Client: My nanobody covers a surface formed by a helix and neighbouring strands on a Shinella transcription factor zinc-finger domain-containing protein.

Target: MTEIPESHAAIFEALLVGLMQKADMAAAGEDRRTIECPRCGGNLHLGLVGARKHLRMACDGGCGMEAME

Starting nanobody: EVQLVESGGGLVQPGGSLRLSCAASGRTFSTNDFGWFRQAPGKGRELVASIYSRGGPPYYPDSVEGRFTISRDNAKRMVYLQMNSLRAEDTAVYYCAAIEFLPGGPDKFYWGQGTQVTVSS

Folding the sequences together gives this model.
């Protein structure tokens, strides 16, 4: 049986971390923040974009993660 | 665009079972990955199951492995979480989540509004 790629499980974990950060960013009045990427250890850039403050995530590390709400 | 609506939550005794359902809309159901998350009062949100469009075994953390089963029905556009042997610590709001993979653009995440599960004698 083929093992589930680690990157798939980590993307949901990275999403969870991003959503926790979104709540904290909203409370602090911040629209941008950078944290350590839980998938690869690179820089995960977070942004709250648009009038509805949608979460956008982009990693500059080896995993290449880019995702948005 | 994906919309997610959870249902099936309720009050259940310890040792009992519940099946949660997530109705998913949108044109990409068969290529989406899905997950179930939960959040207990006063605690952070926790991933409890993931299922992948490419197949392979679903993921479960140790806290629920052997008790929870995620499944998907592409024809009905439904995702399910079968929860067995429920314990008080499983009490939480359960959320369905989806990842839509978009070539050339950022992937998109979607969340439902949640369904309450209460395990109490």
């Amino acid at each position: 049986m083929t093992e589930i790629p680690e990157s798939h499980a980590a993307i949901f974990e990275a999403l969870l971390v991003g959503l926790m950060q979104k709540a904290d960013m909203a409370a602090a009045g911040e629209d941008r923040r950078t944290i350590e990427c839980p998938r690869c250890g690179g820089n995960l850039h977070l942004g709250l974009v648009g009038a509805r403050k949608h979460l956008r995530m982009a990693c500059d590390g080896g995993c290449g993660m880019e995702a948005m709400e | 665009e994906v919309q997610l609506v959870e249902s099936g939550g309720g009050l259940v005794q310890p040792g009992g079972s519940l099946r949660l359902s997530c109705a998913a809309s949108g044109r990409t159901f068969s290529t989406n990955d899905f997950g179930w998350f939960r959040q207990a009062p006063g605690k952070g949100r926790e991933l409890v199951a993931s299922i992948y469009s490419r197949g392979g075994p679903p993921y479960y953390p140790d806290s629920v492995e052997g008790r929870f089963t995620i499944s998907r029905d592409n024809a009905k556009r439904m995702v399910y979480l079968q929860m067995n042997s429920l314990r008080a610590e499983d009490t939480a709001v359960y959320y369905c989540a989806a990842i839509e993979f978009l070539p050339g653009g950022p992937d998109k995440f979607y969340w439902g509004q949640g369904t309450q599960v209460t395990v109490s004698s």

What holds them together?

Consultant: The structures and outcomes here come from a computational model, so they are plausible but untested. The binder's CDRs and framework cover the target helix from H8 to L19, while CDR3 pairs its backbone with target E66 and M68. Numbering is sequential along each chain, without an antibody scheme. Every replacement is in the binder, and each variant is compared with the parent, the best design so far.

Client: P106 in CDR3 rests against target E66, A67 and M68. What does P106->N do?

Consultant: It is expected to reduce affinity. The variant has no reliable pose, so contacts cannot say why. Asparagine may suit the loop's shape less well.

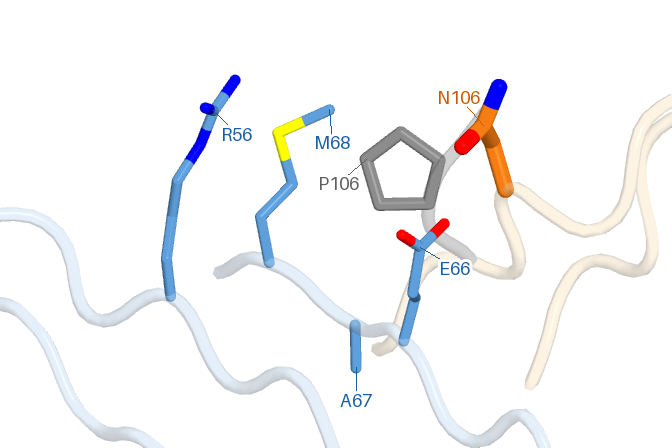
P106->N near target R56, E66, A67 and M68, with the old side chain gray, the new one orange and target residues blue. The close-ups each come from a single predicted structure, whose polar contacts are dashed; the discussion ignores those that don't recur across predictions.

Client: And I99->V, where CDR3 meets target I11 and F12?

Consultant: Predicted affinity is about the same, so the parent stays. Valine reaches both residues, which probably suffices, although binder R45 loses target L16 and binder Y59 loses target A9.

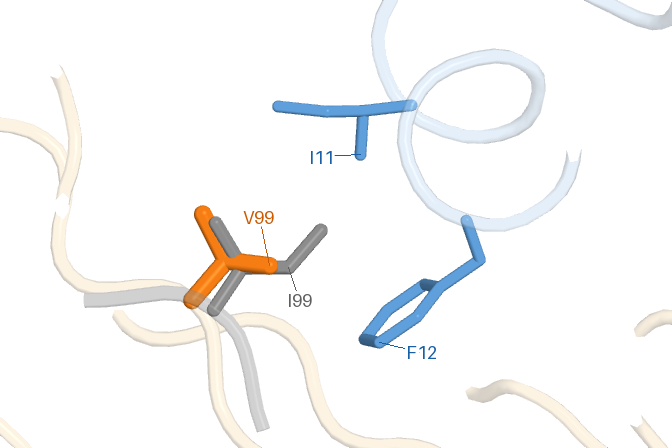
I99->V beside target I11 and F12.

Client: D107 in CDR3 makes backbone hydrogen bonds to target E66 and M68. What about D107->P?

Consultant: This variant is expected to be a weaker binder. Its placement is uncertain, but proline lacks an amide hydrogen and restricts the backbone, which could disturb the pairing.

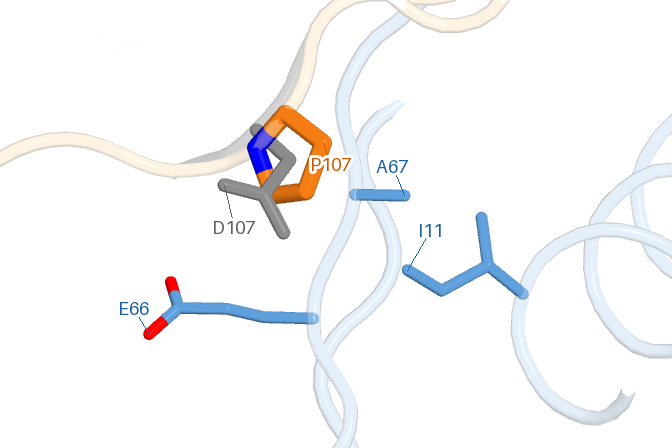
D107->P near target I11, E66 and A67.

Client: G35 in CDR1 and A97 in CDR3 only graze target F12. How does G35->Q/A97->R fare?

Consultant: The pair is expected to reduce affinity sharply, and no dependable pose emerges. Long polar side chains may crowd the target's ring, though neither replacement can be blamed alone.

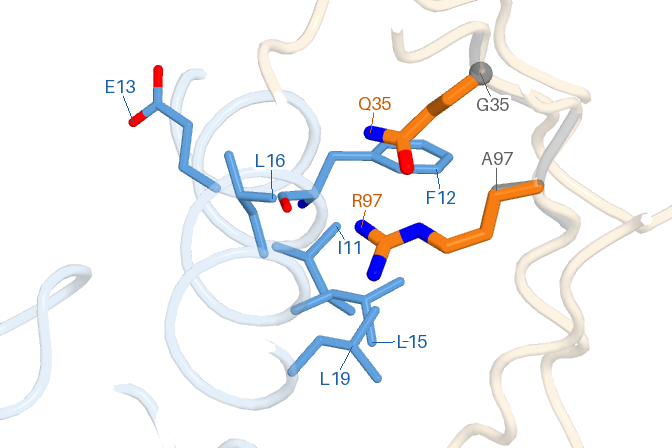
G35->Q/A97->R laid onto the parent's pose, near target F12, L15 and L16.

Client: What about D33->L/F109->G? D33 in CDR1 hydrogen-bonds to target H8 and touches F12. F109 in CDR3 contacts target I11, L15, M57 and A67, and pairs its backbone with M68.

Consultant: A weaker binder is expected, with unresolved geometry. Removing the ring probably empties a hydrophobic site, but losing the aspartate's hydrogen bond could also matter.

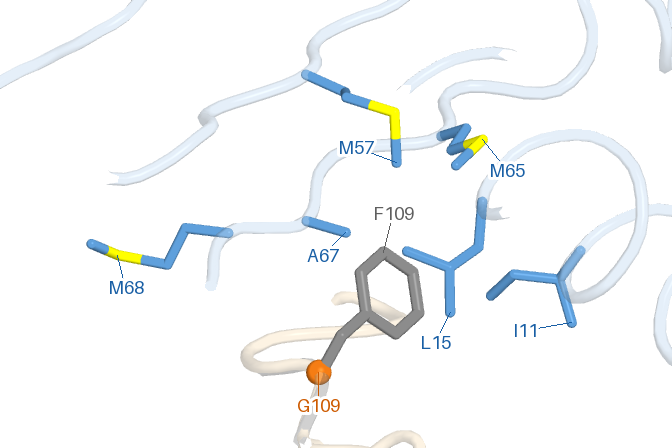
F109->G laid onto the parent's pose, among target I11, L15, M57 and A67.

Client: What does D107->S do at the backbone pairing with target E66 and M68?

Consultant: It is expected to reduce affinity. Serine can make the same backbone bonds in principle, and without a trustworthy pose the loss is unexplained. Aspartate's side chain may help shape the loop.

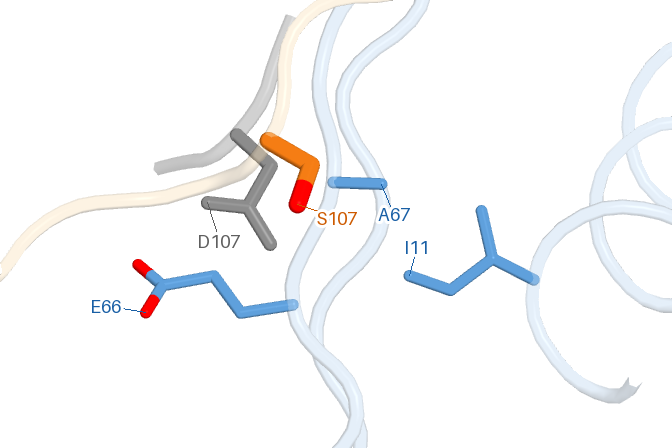
D107->S near target I11, E66 and A67.

Client: What if I99->A trims the side chain facing target I11 and F12?

Consultant: Little change in affinity is expected, and the parent is kept. Alanine holds F12 but loses I11, and the binder's R45 and Y59 contacts drop away again. Isoleucine's extra bulk apparently adds little.

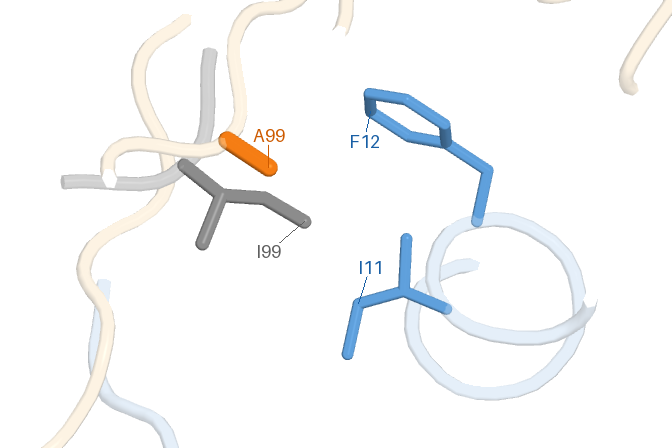
I99->A beside target I11 and F12.

Client: And I99->E, against the same two target residues?

Consultant: That is expected to be a much weaker binder, and it cannot be placed with confidence. Burying a negative charge against hydrophobic side chains is probably costly.

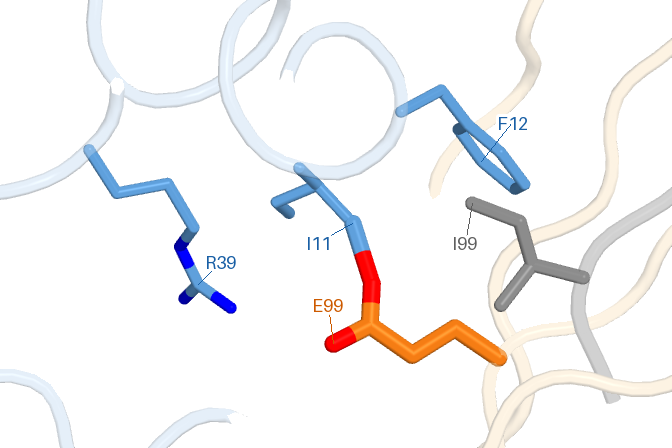
I99->E near target I11, F12 and R39.

Client: I99->G/D107->P changes both the contact with target I11 and F12 and the residue paired with target E66 and M68. What happens?

Consultant: Together they are expected to reduce affinity, leaving the pose uncertain. The proline alone already gives a predicted loss, so glycine's part is unclear.

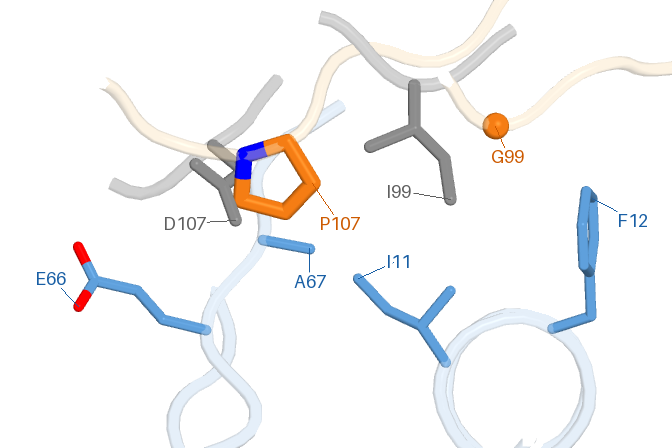
I99->G/D107->P near target I11, F12, E66 and A67.

Client: How about D33->Y/P58->M? D33 meets target H8 and F12, while P58 in CDR2 has no consistent contact with the target.

Consultant: This variant is expected to bind more weakly, and its geometry is unsettled. Tyrosine may be too bulky there, or CDR2 may need the proline's rigidity; the two effects cannot be separated.

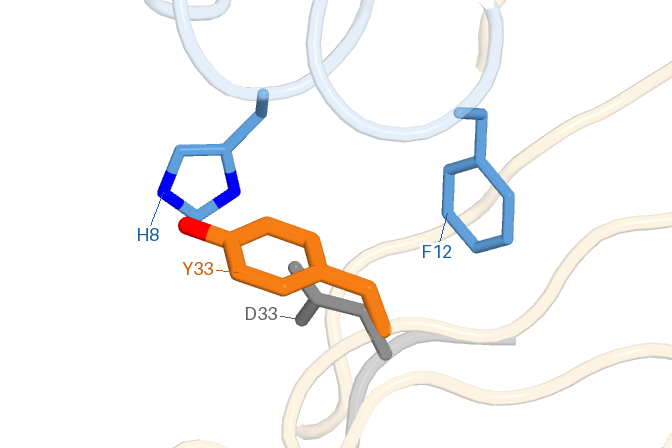
D33->Y laid onto the parent's pose, beside target H8 and F12.

Client: F34 in CDR1 just brushes target F12, and I99 lies against target I11 and F12. What does F34->R/I99->Y do?

Consultant: It is expected to enhance affinity greatly, and this variant becomes the parent. Y99 keeps target I11 and F12 and also reaches L15, M65 and A67, while R34 still only brushes F12. Binder L47 gains target E13 and binder F101 gains target I11, although binder P106 loses target A67. The tyrosine ring plausibly fills the space between helix and strand, but neither replacement appears alone, so the credit belongs to the pair.

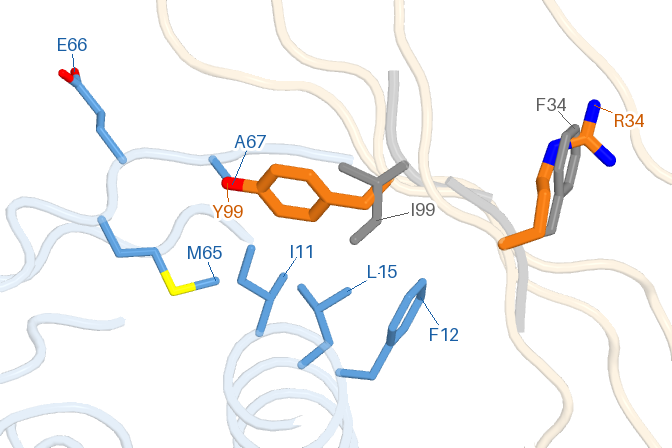
F34->R/I99->Y with target I11, F12, L15, M65 and A67.

Client: In this parent, Y52 in CDR2 touches target H8 and A9. What about Y52->S?

Consultant: A stronger binder is expected, so S52 joins R34 and Y99 in the parent. Serine touches only H8, and binder P57 gains a contact with target E6. The smaller side chain may let CDR2 settle closer to the start of the helix.

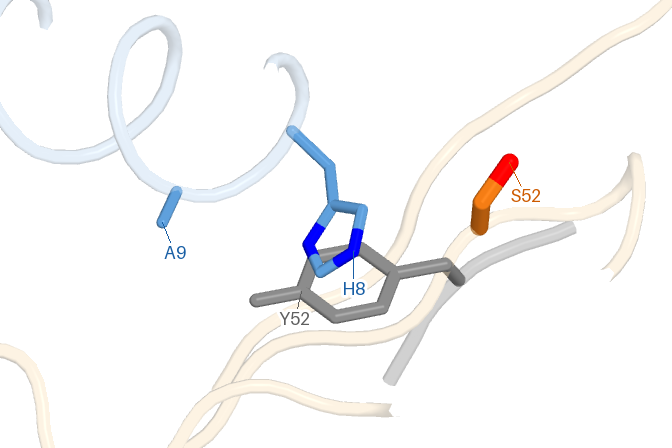
Y52->S beside target H8 and A9.

Client: P106 now rests on target E66 and M68. How does P106->S fare?

Consultant: Affinity is expected to stay about level, so the parent keeps proline. Serine touches E66 and hydrogen-bonds to it but loses M68, perhaps an even trade.

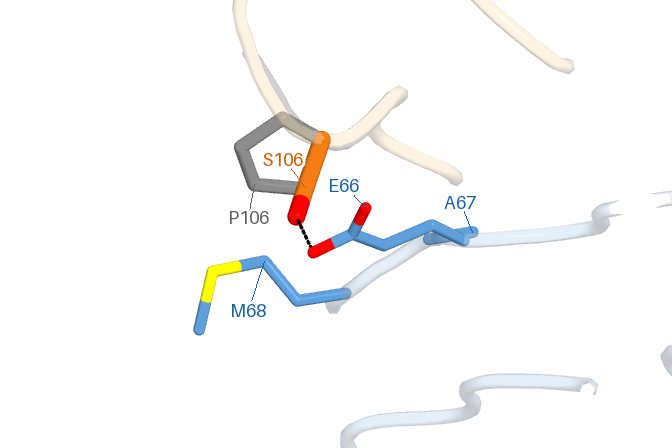
P106->S near target E66, A67 and M68.

Client: And D107->N/F109->L? D107 pairs with target E66 and M68 and touches A67. F109 now contacts target L15, L55, M57, A67, M68 and E69, with its backbone still bonded to M68.

Consultant: The pair is expected to reduce affinity severely. Both positions keep their backbone bonds to M68, but N107 loses E66 and A67, and the L109 side chain meets only target L15 and L19. Binder Y99 gains a hydrogen bond to the target's E66 backbone while losing M65, and binder A97 loses target F12. Leucine probably cannot fill the ring's site, though the reduced pairing may contribute too.

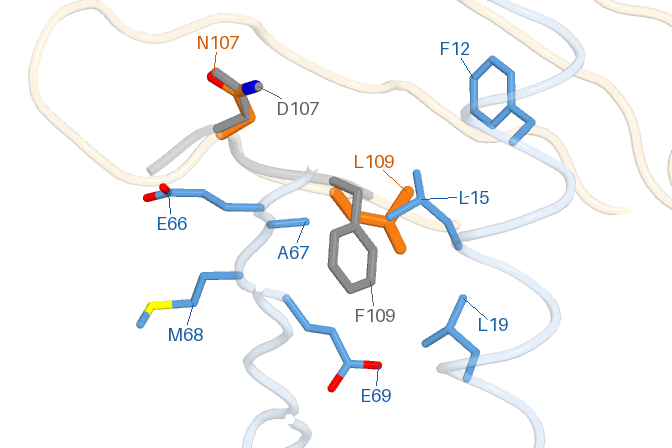
D107->N/F109->L near target L15, L19, E66, A67 and M68.

Client: What about F109->R alone, at that site between target L15 and the strands?

Consultant: It is expected to be a far weaker binder, with no reliable placement. A charged side chain probably suits this leucine- and methionine-lined site poorly.

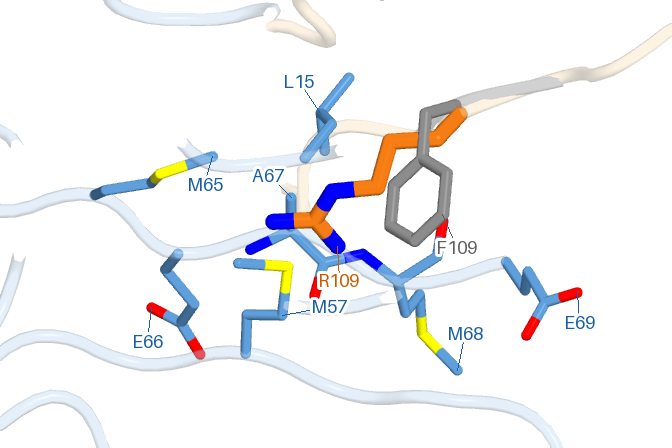
F109->R laid onto the parent's pose, among target L15, M57, A67 and M68.

Client: P57 in CDR2 touches target E6 and makes a backbone hydrogen bond to H8, while D107 meets target E66, A67 and M68. What does P57->T/D107->E do?

Consultant: It is expected to reduce affinity. The backbone bonds survive at both positions, but T57 loses E6, E107 loses A67, and binder Y99 loses target M65. Looser packing from either replacement could be responsible.

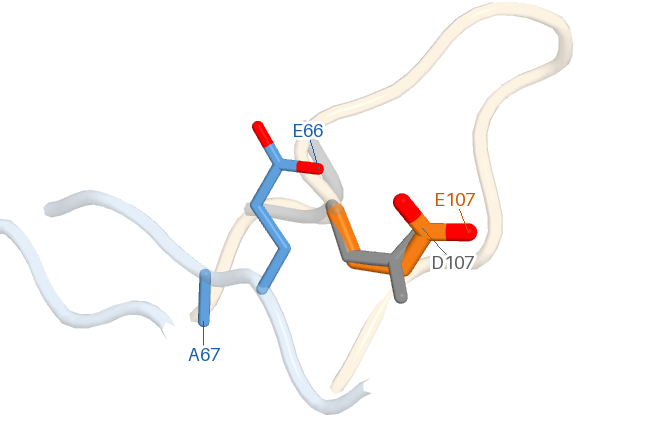
D107->E beside target E66 and A67.

Client: S50 in CDR2 hydrogen-bonds to target H8 and touches F12. How about S50->A?

Consultant: A weaker binder is expected. Alanine keeps F12 but has no hydroxyl for H8, and binder P57 loses both target E6 and its bond to H8. The hydroxyl probably helps anchor CDR2.

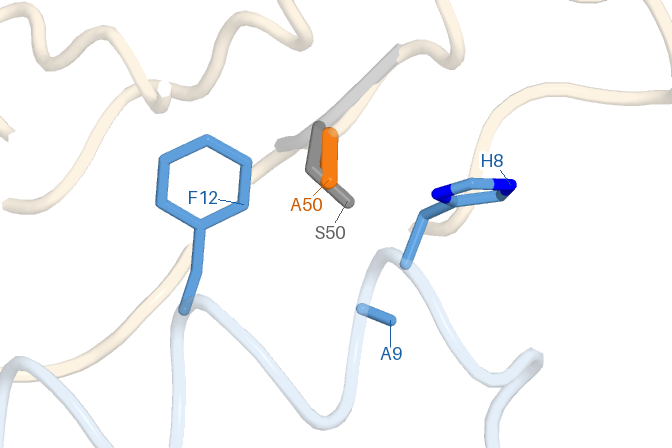
S50->A near target H8, A9 and F12.

Client: Which design comes out best overall?

Consultant: The one carrying F34->R/Y52->S/I99->Y. It is expected to be a much stronger binder than the starting nanobody, with moderate confidence in its modelled interface.

Final nanobody: EVQLVESGGGLVQPGGSLRLSCAASGRTFSTNDRGWFRQAPGKGRELVASISSRGGPPYYPDSVEGRFTISRDNAKRMVYLQMNSLRAEDTAVYYCAAYEFLPGGPDKFYWGQGTQVTVSS

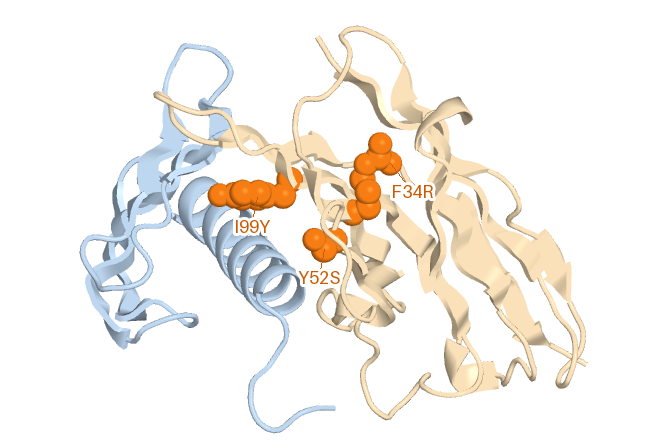
The whole final complex, with the target pale blue, the binder pale orange and the side chains from F34->R/Y52->S/I99->Y as orange spheres.

Client: So what does this target want from a binder?

Consultant: The predictions favor aromatic side chains between the target's helix and strands: binder F109, and Y99 as introduced alongside R34. They also favor aspartate at binder position 107, whose backbone pairs with target E66 and M68. Near target H8, they favor a hydroxyl at binder position 50 and a small residue at 52. Framework residues F37, R45, L47 and W111 cover more of the helix.

In the binder, they argue against glutamate at 99, arginine at 109, and proline or serine at 107. Shrinking F109, or putting long polar side chains at 35 and 97 beside target F12, also looks unfavorable, though that evidence comes only from paired replacements.